Q: The target is a DUF1643 domain-containing protein from Pseudomonadota.

Target sequence: MEDLLGRSSGAKFSSCGSYRYRLWRRWDASRPTLAFLMLNPSVAGETDDDATVTRCIARAAKGGYGALEVVNLFALVSTDPQALYAPGIDPIGPENDQAITEVARSCETLVCAWSPHARHLGREAHVLGLLDQLGVVPHVLVINKDGTPRHPLYVGYSVTPVPWAHQAA

Starting minibinder: SLPPSQYVFTEGEREALRKDAAAFIKEQTGKGKNFRQTWLMWVDMYLVKHGKSDEDPVYNALYDIFDDVWEEQ

Predicted complex (target, then binder):
Amino acid sequence: MEDLLGRSSGAKFSSCGSYRYRLWRRWDASRPTLAFLMLNPSVAGETDDDATVTRCIARAAKGGYGALEVVNLFALVSTDPQALYAPGIDPIGPENDQAITEVARSCETLVCAWSPHARHLGREAHVLGLLDQLGVVPHVLVINKDGTPRHPLYVGYSVTPVPWAHQAA
Amino acid sequence: SLPPSQYVFTEGEREALRKDAAAFIKEQTGKGKNFRQTWLMWVDMYLVKHGKSDEDPVYNALYDIFDDVWEEQ
Repeated sequence: MEDLLGRSSGAKFSSCGSYRYRLWRRWDASRPTLAFLMLNPSVAGETDDDATVTRCIARAAKGGYGALEVVNLFALVSTDPQALYAPGIDPIGPENDQAITEVARSCETLVCAWSPHARHLGREAHVLGLLDQLGVVPHVLVINKDGTPRHPLYVGYSVTPVPWAHQAA
Repeated sequence: SLPPSQYVFTEGEREALRKDAAAFIKEQTGKGKNFRQTWLMWVDMYLVKHGKSDEDPVYNALYDIFDDVWEEQ
């Protein structure tokens, strides 16, 4: 719900609660959106997970943005990345590509941040291909030694997003 | 634009930081702390001790040391 000052806060879950497709925070409607595309959401409502969102908000505010959007390669809510591999479970979620598309089209800058788990089910390649089709250039903060884009909790605020040259070799 | 300048520790500074990180990780994991909790405490202690903030480029260099030591444990 957006208030009179254009501030809003929310998240879009599946009806069963197993998937979180989007999380958003807006504090200045006159400024653009910074989006993060991460691996998967952690358990909703836990304080430790608020540390990630808190850091993303601070980085967005310091960078001149007025809103944060969070989307994920896998919409399945879990604190354990091994849950993404559980047999008989769809870790992606049926509405997740649409959520990524909507956020990618509306944000000023889309920052990727994940681990090698992103390669599960070919997900990294699929989503990067989706972004290419949309004409959206993915950004990163820092590239880890293993070639993956580093999570914002492990990157200082002095780092601003840069375009990601993800097709090397 | 280019990536931010990497902070470079001397060989002696790096070795001292590795020993400090190893001891801290052992202590905190013995208390049930996870990677994220331990990192955030360790980096904050360094920043406070050296009068630096998390806007300082040293943040990334500290993470590289901490992550390497964690993997070795």

A: All structures and binding effects here are computed, and none has been tested by experiment.

Q: The first design swaps two binder residues, L40F+Y59M. Leu40 in helix 3 grazes target Leu153. Tyr59 in helix 4 hydrogen-bonds to that leucine's backbone and rests against target Tyr154, Val155 and Gly156. What happens?

A: The pair is predicted to destabilize the complex greatly, and no reliable bound arrangement emerges. Methionine lacks tyrosine's ring and hydroxyl, a plausible cause, though the bulkier Phe40 may contribute.

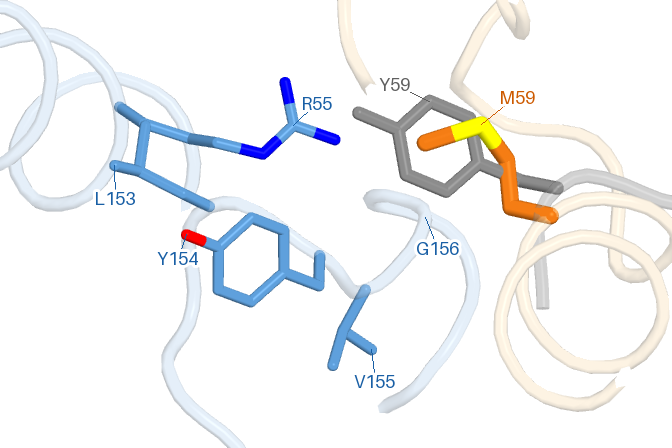
Y59M beside target Arg55 and Leu153 through Gly156, with the old side chain gray, the new one orange and target residues blue. In every panel, a dashed line is a polar contact in that particular model; the text goes by what most predictions agree on, which may be fewer bonds.

Q: In helix 4, binder Asp64 and Asp68 form salt bridges with target Arg150 and Lys145, respectively. What does D64P+D68T do?

A: This design is predicted to bind more weakly than the start. Neither new residue keeps a lasting contact with the target. Losing both charge pairs probably hurts, and proline may also distort the helix.

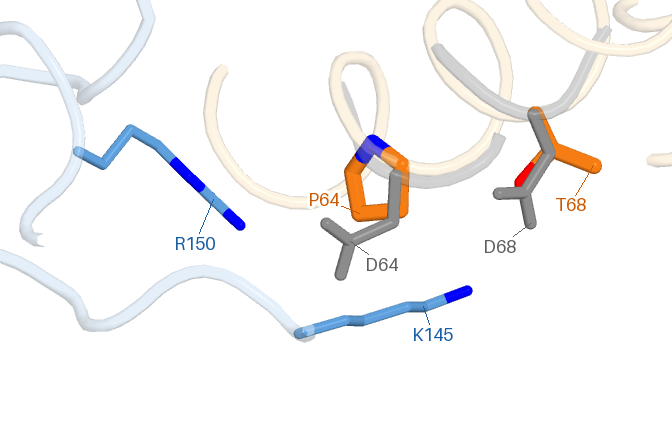
D64P+D68T with target Lys145 and Arg150.

Q: What about F35Q+D64N? Binder Phe35 in helix 3 lies against target Tyr154, and Asp64 pairs with target Arg150.

A: Weaker binding is predicted. Gln35 and Asn64 only brush those partners, although binder Leu40 now settles against target Leu153. The loss could reflect the missing aromatic ring, the missing charge or both.

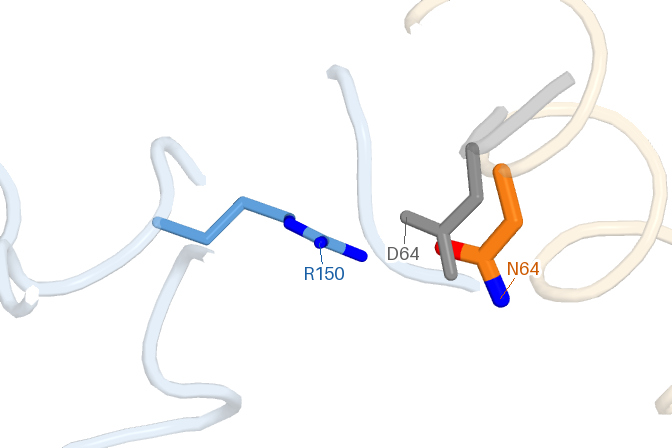
D64N with target Arg150.

Q: F35L+Y59I changes two binder rings that touch target Tyr154, one of which also bonds to the backbone of target Leu153. How does it fare?

A: It is predicted to bind far more weakly, with no dependable placement on the target. Both replacements are hydrophobic, which suggests that greasiness alone cannot stand in for the flat rings or the tyrosine hydroxyl.

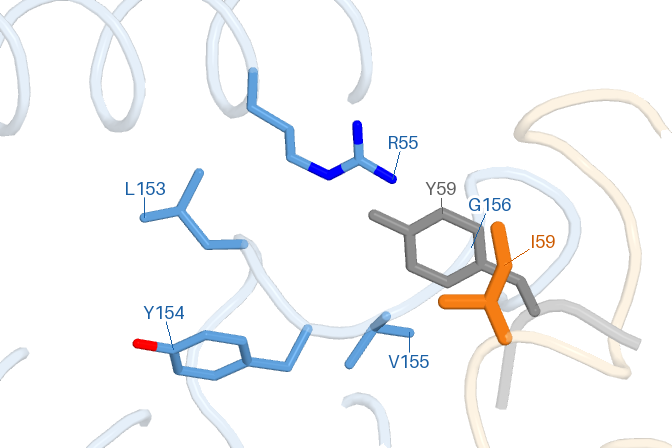
Y59I with target Arg55 and Leu153 through Gly156.

Q: Binder Asn60 in helix 4 hydrogen-bonds to the backbone of target Gly156. What comes of N60D?

A: The swap is predicted to stabilize the complex, and this design replaces the start as the current lead. Asp60 keeps the same bond, so the contacts alone don't explain the gain. A carboxylate may accept that hydrogen bond more strongly, or suit a site rich in arginine and lysine.

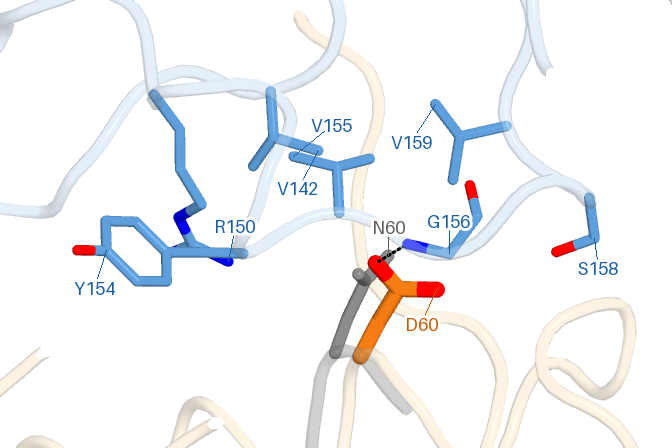
N60D with target Gly156 and neighbors including Arg150, Val155 and Ser158.

Q: In the current lead's helix 3, Arg36 hydrogen-bonds to target His151 and Tyr154 and leans on target Leu153, which binder Leu40 grazes. And with R36Y+L40I?

A: Binding is predicted to weaken. Tyr36 lies against target Ala51, Leu153 and Tyr154 without arginine's hydrogen bonds, and Ile40 has no persistent contact. Binder Pro57 gains contact with target Ser158, but binder Trp39 loses its bond to the Leu153 backbone. The new packing probably fails to repay the lost bonds.

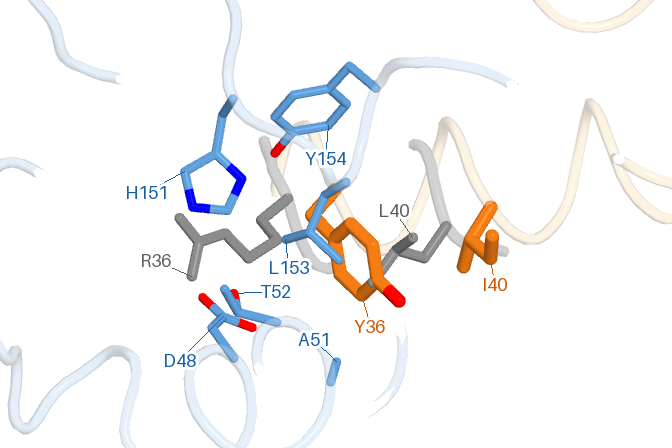
R36Y+L40I with target residues including Ala51, His151, Leu153 and Tyr154.

Q: D54N+E55D sits in the binder loop before helix 4. Asp54 and Glu55 form salt bridges with target Arg55 and Lys62, respectively. Both touch target Tyr157, and Asp54 bonds to it backbone to backbone. What is the result?

A: This design is predicted to bind more tightly and becomes the current lead. Asp55 keeps the Lys62 bridge, and the Tyr157 contacts persist. Asn54 gives up the bridge to target Arg55, which now hydrogen-bonds to binder Tyr59. That exchange or the shorter Asp55 may improve the fit, but their effects can't be separated.

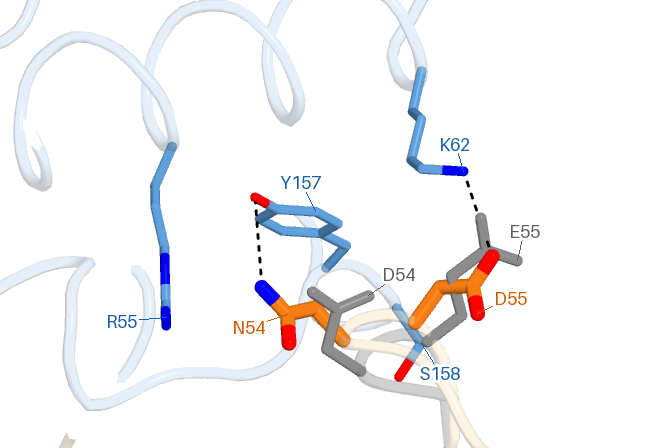
D54N+E55D with target Arg55, Lys62, Tyr157 and Ser158.

Q: How about F35H+Q37E in helix 3? Phe35 touches target Tyr154, while Gln37 has no regular partner on the target.

A: Predicted binding is essentially unchanged, so the current lead stays. His35 still rests on Tyr154, and Glu37 stays off the interface. Either both swaps matter little or their effects cancel.

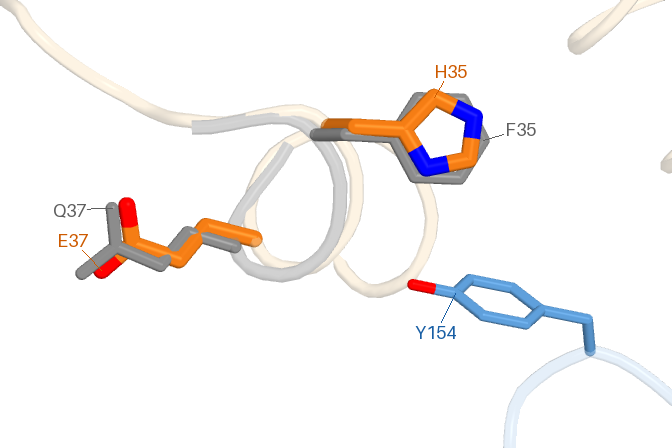
F35H+Q37E with target Tyr154.

Q: And F35H alone, changing just that ring against target Tyr154?

A: On its own it is predicted to destabilize the complex, even though His35 keeps the contact and adds a hydrogen bond to Tyr154. This spot seems to prefer a nonpolar ring, perhaps because histidine is costlier to pull out of water. The comparison suggests that Q37E offsets the penalty in the previous design.

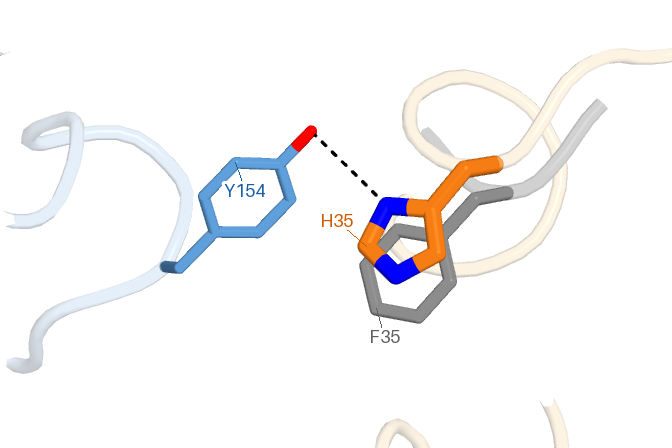
F35H with target Tyr154.

Q: Y59H+Y63L alters helix 4. Tyr59 bonds to target Arg55 and the Leu153 backbone and covers Tyr154 through Gly156, while binder Tyr63 lies against target Arg150 and Tyr154. What follows?

A: A large destabilization is predicted, leaving the binder's position too uncertain to assign contacts. The smaller side chains probably cannot fill the tyrosines' space. All three designs replacing Tyr59 fare this way, which points to it as an anchor, though each carries a second swap.

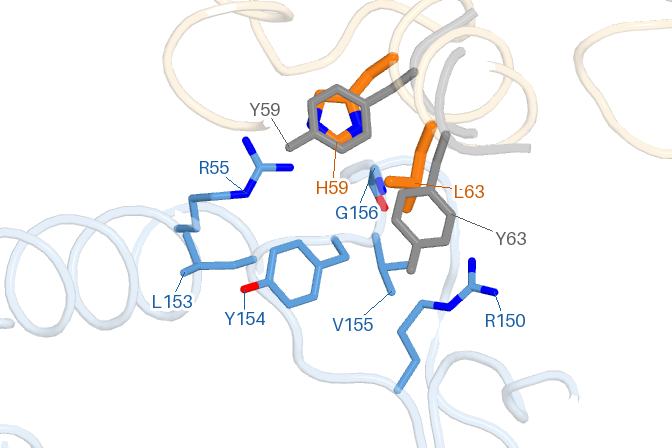
Y59H+Y63L with target Arg55, Arg150 and Leu153 through Gly156.

Q: Binder Ala21 in helix 2 is off the interface, and Asn54 holds target Tyr157 through packing and a backbone bond. What does A21M+N54D give?

A: It is predicted to bind more weakly than the current lead. Met21 finds no partner on the target, and Asp54 still touches Tyr157 but loses the backbone bond. Binder Tyr59 now touches target Arg55 without hydrogen-bonding to it. Asn54 may support both bonds, though an effect of Met21 can't be excluded.

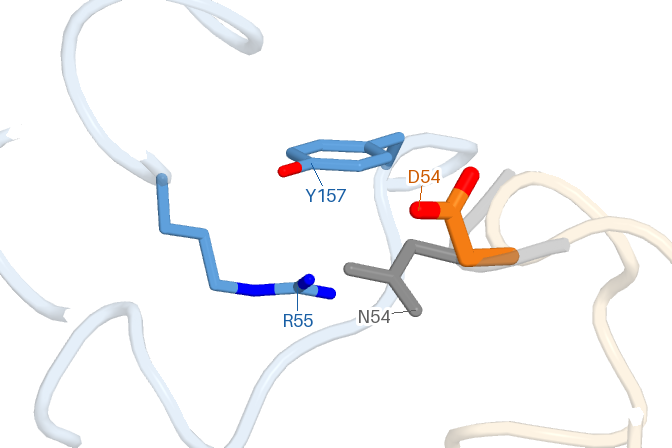
N54D with target Arg55 and Tyr157.

Q: What about R36Q, at the binder arginine that bonds to target His151 and Tyr154 and leans on Leu153?

A: The complex is predicted to be about as stable as before, and the swap is not kept. Gln36 retains the Leu153 contact without either hydrogen bond, so those bonds appear to add little. The earlier loss with R36Y+L40I may therefore owe more to tyrosine's bulk, Ile40 or the broken Trp39 bond.

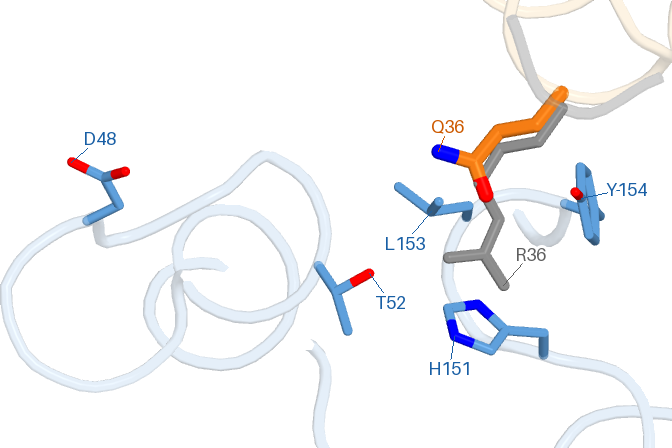
R36Q with target residues including His151, Leu153 and Tyr154.

Q: Binder Pro57, early in helix 4, only skims target Ser158. How does P57V turn out?

A: The prediction is weaker binding. Val57 has no stable target contact, and the neighboring loop changes its grip. Binder Asp56 engages target Gly156 and Tyr157, while binder Asn54 lets go of Tyr157 and Asp55 loses its bridge to target Lys62. Proline's rigidity probably helps hold this loop in position.

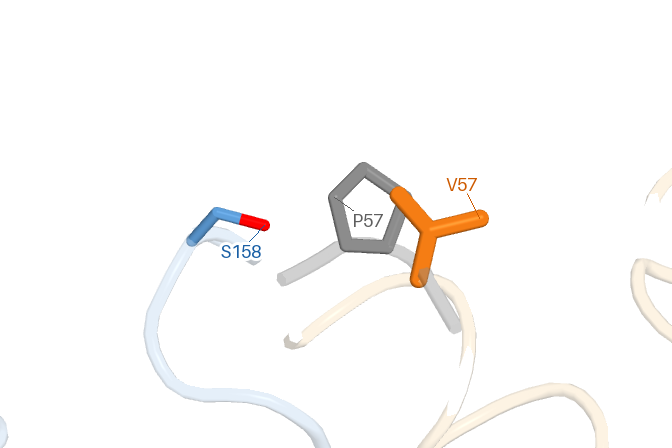
P57V with target Ser158.

Q: R36Q+D44E changes Arg36, with its contacts to target His151, Leu153 and Tyr154, together with Asp44, a helix 3 residue that brushes target Arg55. What is the effect?

A: Much weaker binding is predicted. Gln36 still touches Leu153, Glu44 holds no contact, and binder Asn54 loses its backbone bond to target Tyr157. Since R36Q alone is neutral, D44E is implicated, by itself or in combination. Its extra length may disturb the fit, but the contacts don't explain so large a drop.

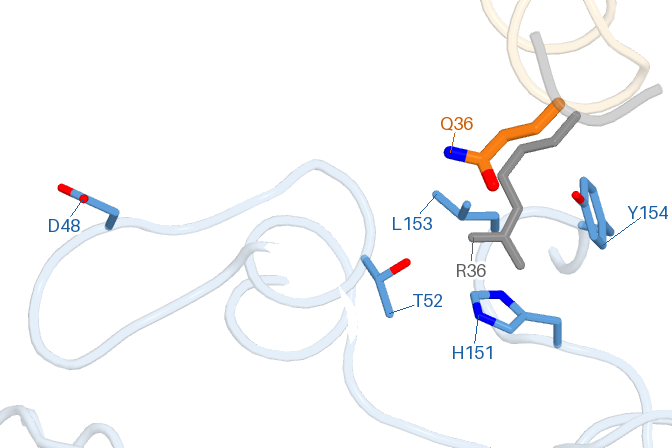
R36Q with target Asp48, Thr52, His151, Leu153 and Tyr154.

Q: Neither Tyr7 in binder helix 1 nor Gln37 in helix 3 consistently touches the target. What happens with Y7R+Q37E?

A: The pair is predicted to stabilize the complex, making this the current lead. Neither new residue engages the target, so direct contacts offer no explanation. Altered electrostatics or a steadier binder fold could be responsible. The two F35H designs hint that Glu37 helps, but Arg7's share is unknown.

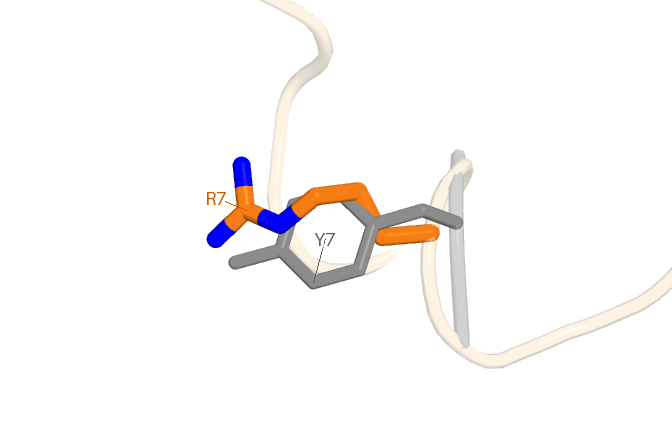
Y7R, with no target residue close enough to be drawn.

Q: Which design is best overall?

A: The one carrying Y7R+Q37E+D54N+E55D+N60D. It is predicted to bind far more tightly than the start, with a confidently modeled interface.

Final sequence: SLPPSQRVFTEGEREALRKDAAAFIKEQTGKGKNFRETWLMWVDMYLVKHGKSNDDPVYDALYDIFDDVWEEQ

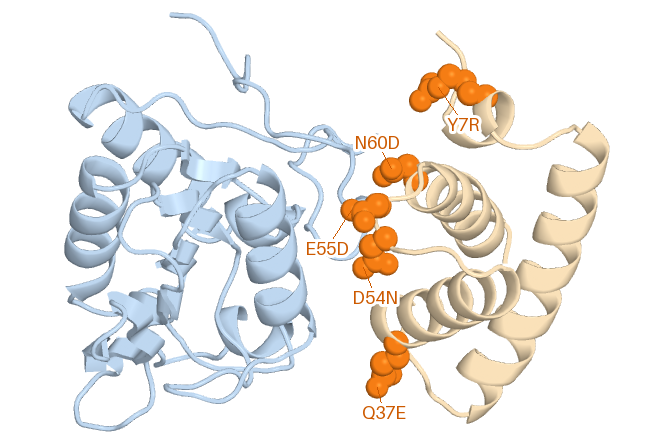
The whole final complex, with the target pale blue, the binder pale orange and side chains that differ from the start as orange spheres.

Q: What does this target want from a binder?

A: The predictions favor aromatic packing and backbone hydrogen bonds along the target loop from Leu153 to Tyr157. Binder Phe35, Trp39, Tyr59 and Tyr63 gather around target Tyr154, with Trp39 and Tyr59 also bonding to the Leu153 backbone. That leucine is further covered by binder Leu40 and position 36, where arginine and glutamine serve about equally.

They also favor aspartate at binder position 60 for the target's Gly156 backbone, and binder Asn54 with Asp55 for target Tyr157 and Lys62, apparently braced by Pro57. Binder Asp68 supplies an acid for target Lys145. Binder Asp64 is less certain: both designs replacing it lose ground alongside other swaps, yet its salt bridge is absent from the final model.

The predictions argue against replacing binder Tyr59 or Pro57, making position 35 polar, stripping the helix 4 acids together, or lengthening Asp44, at least alongside Gln36.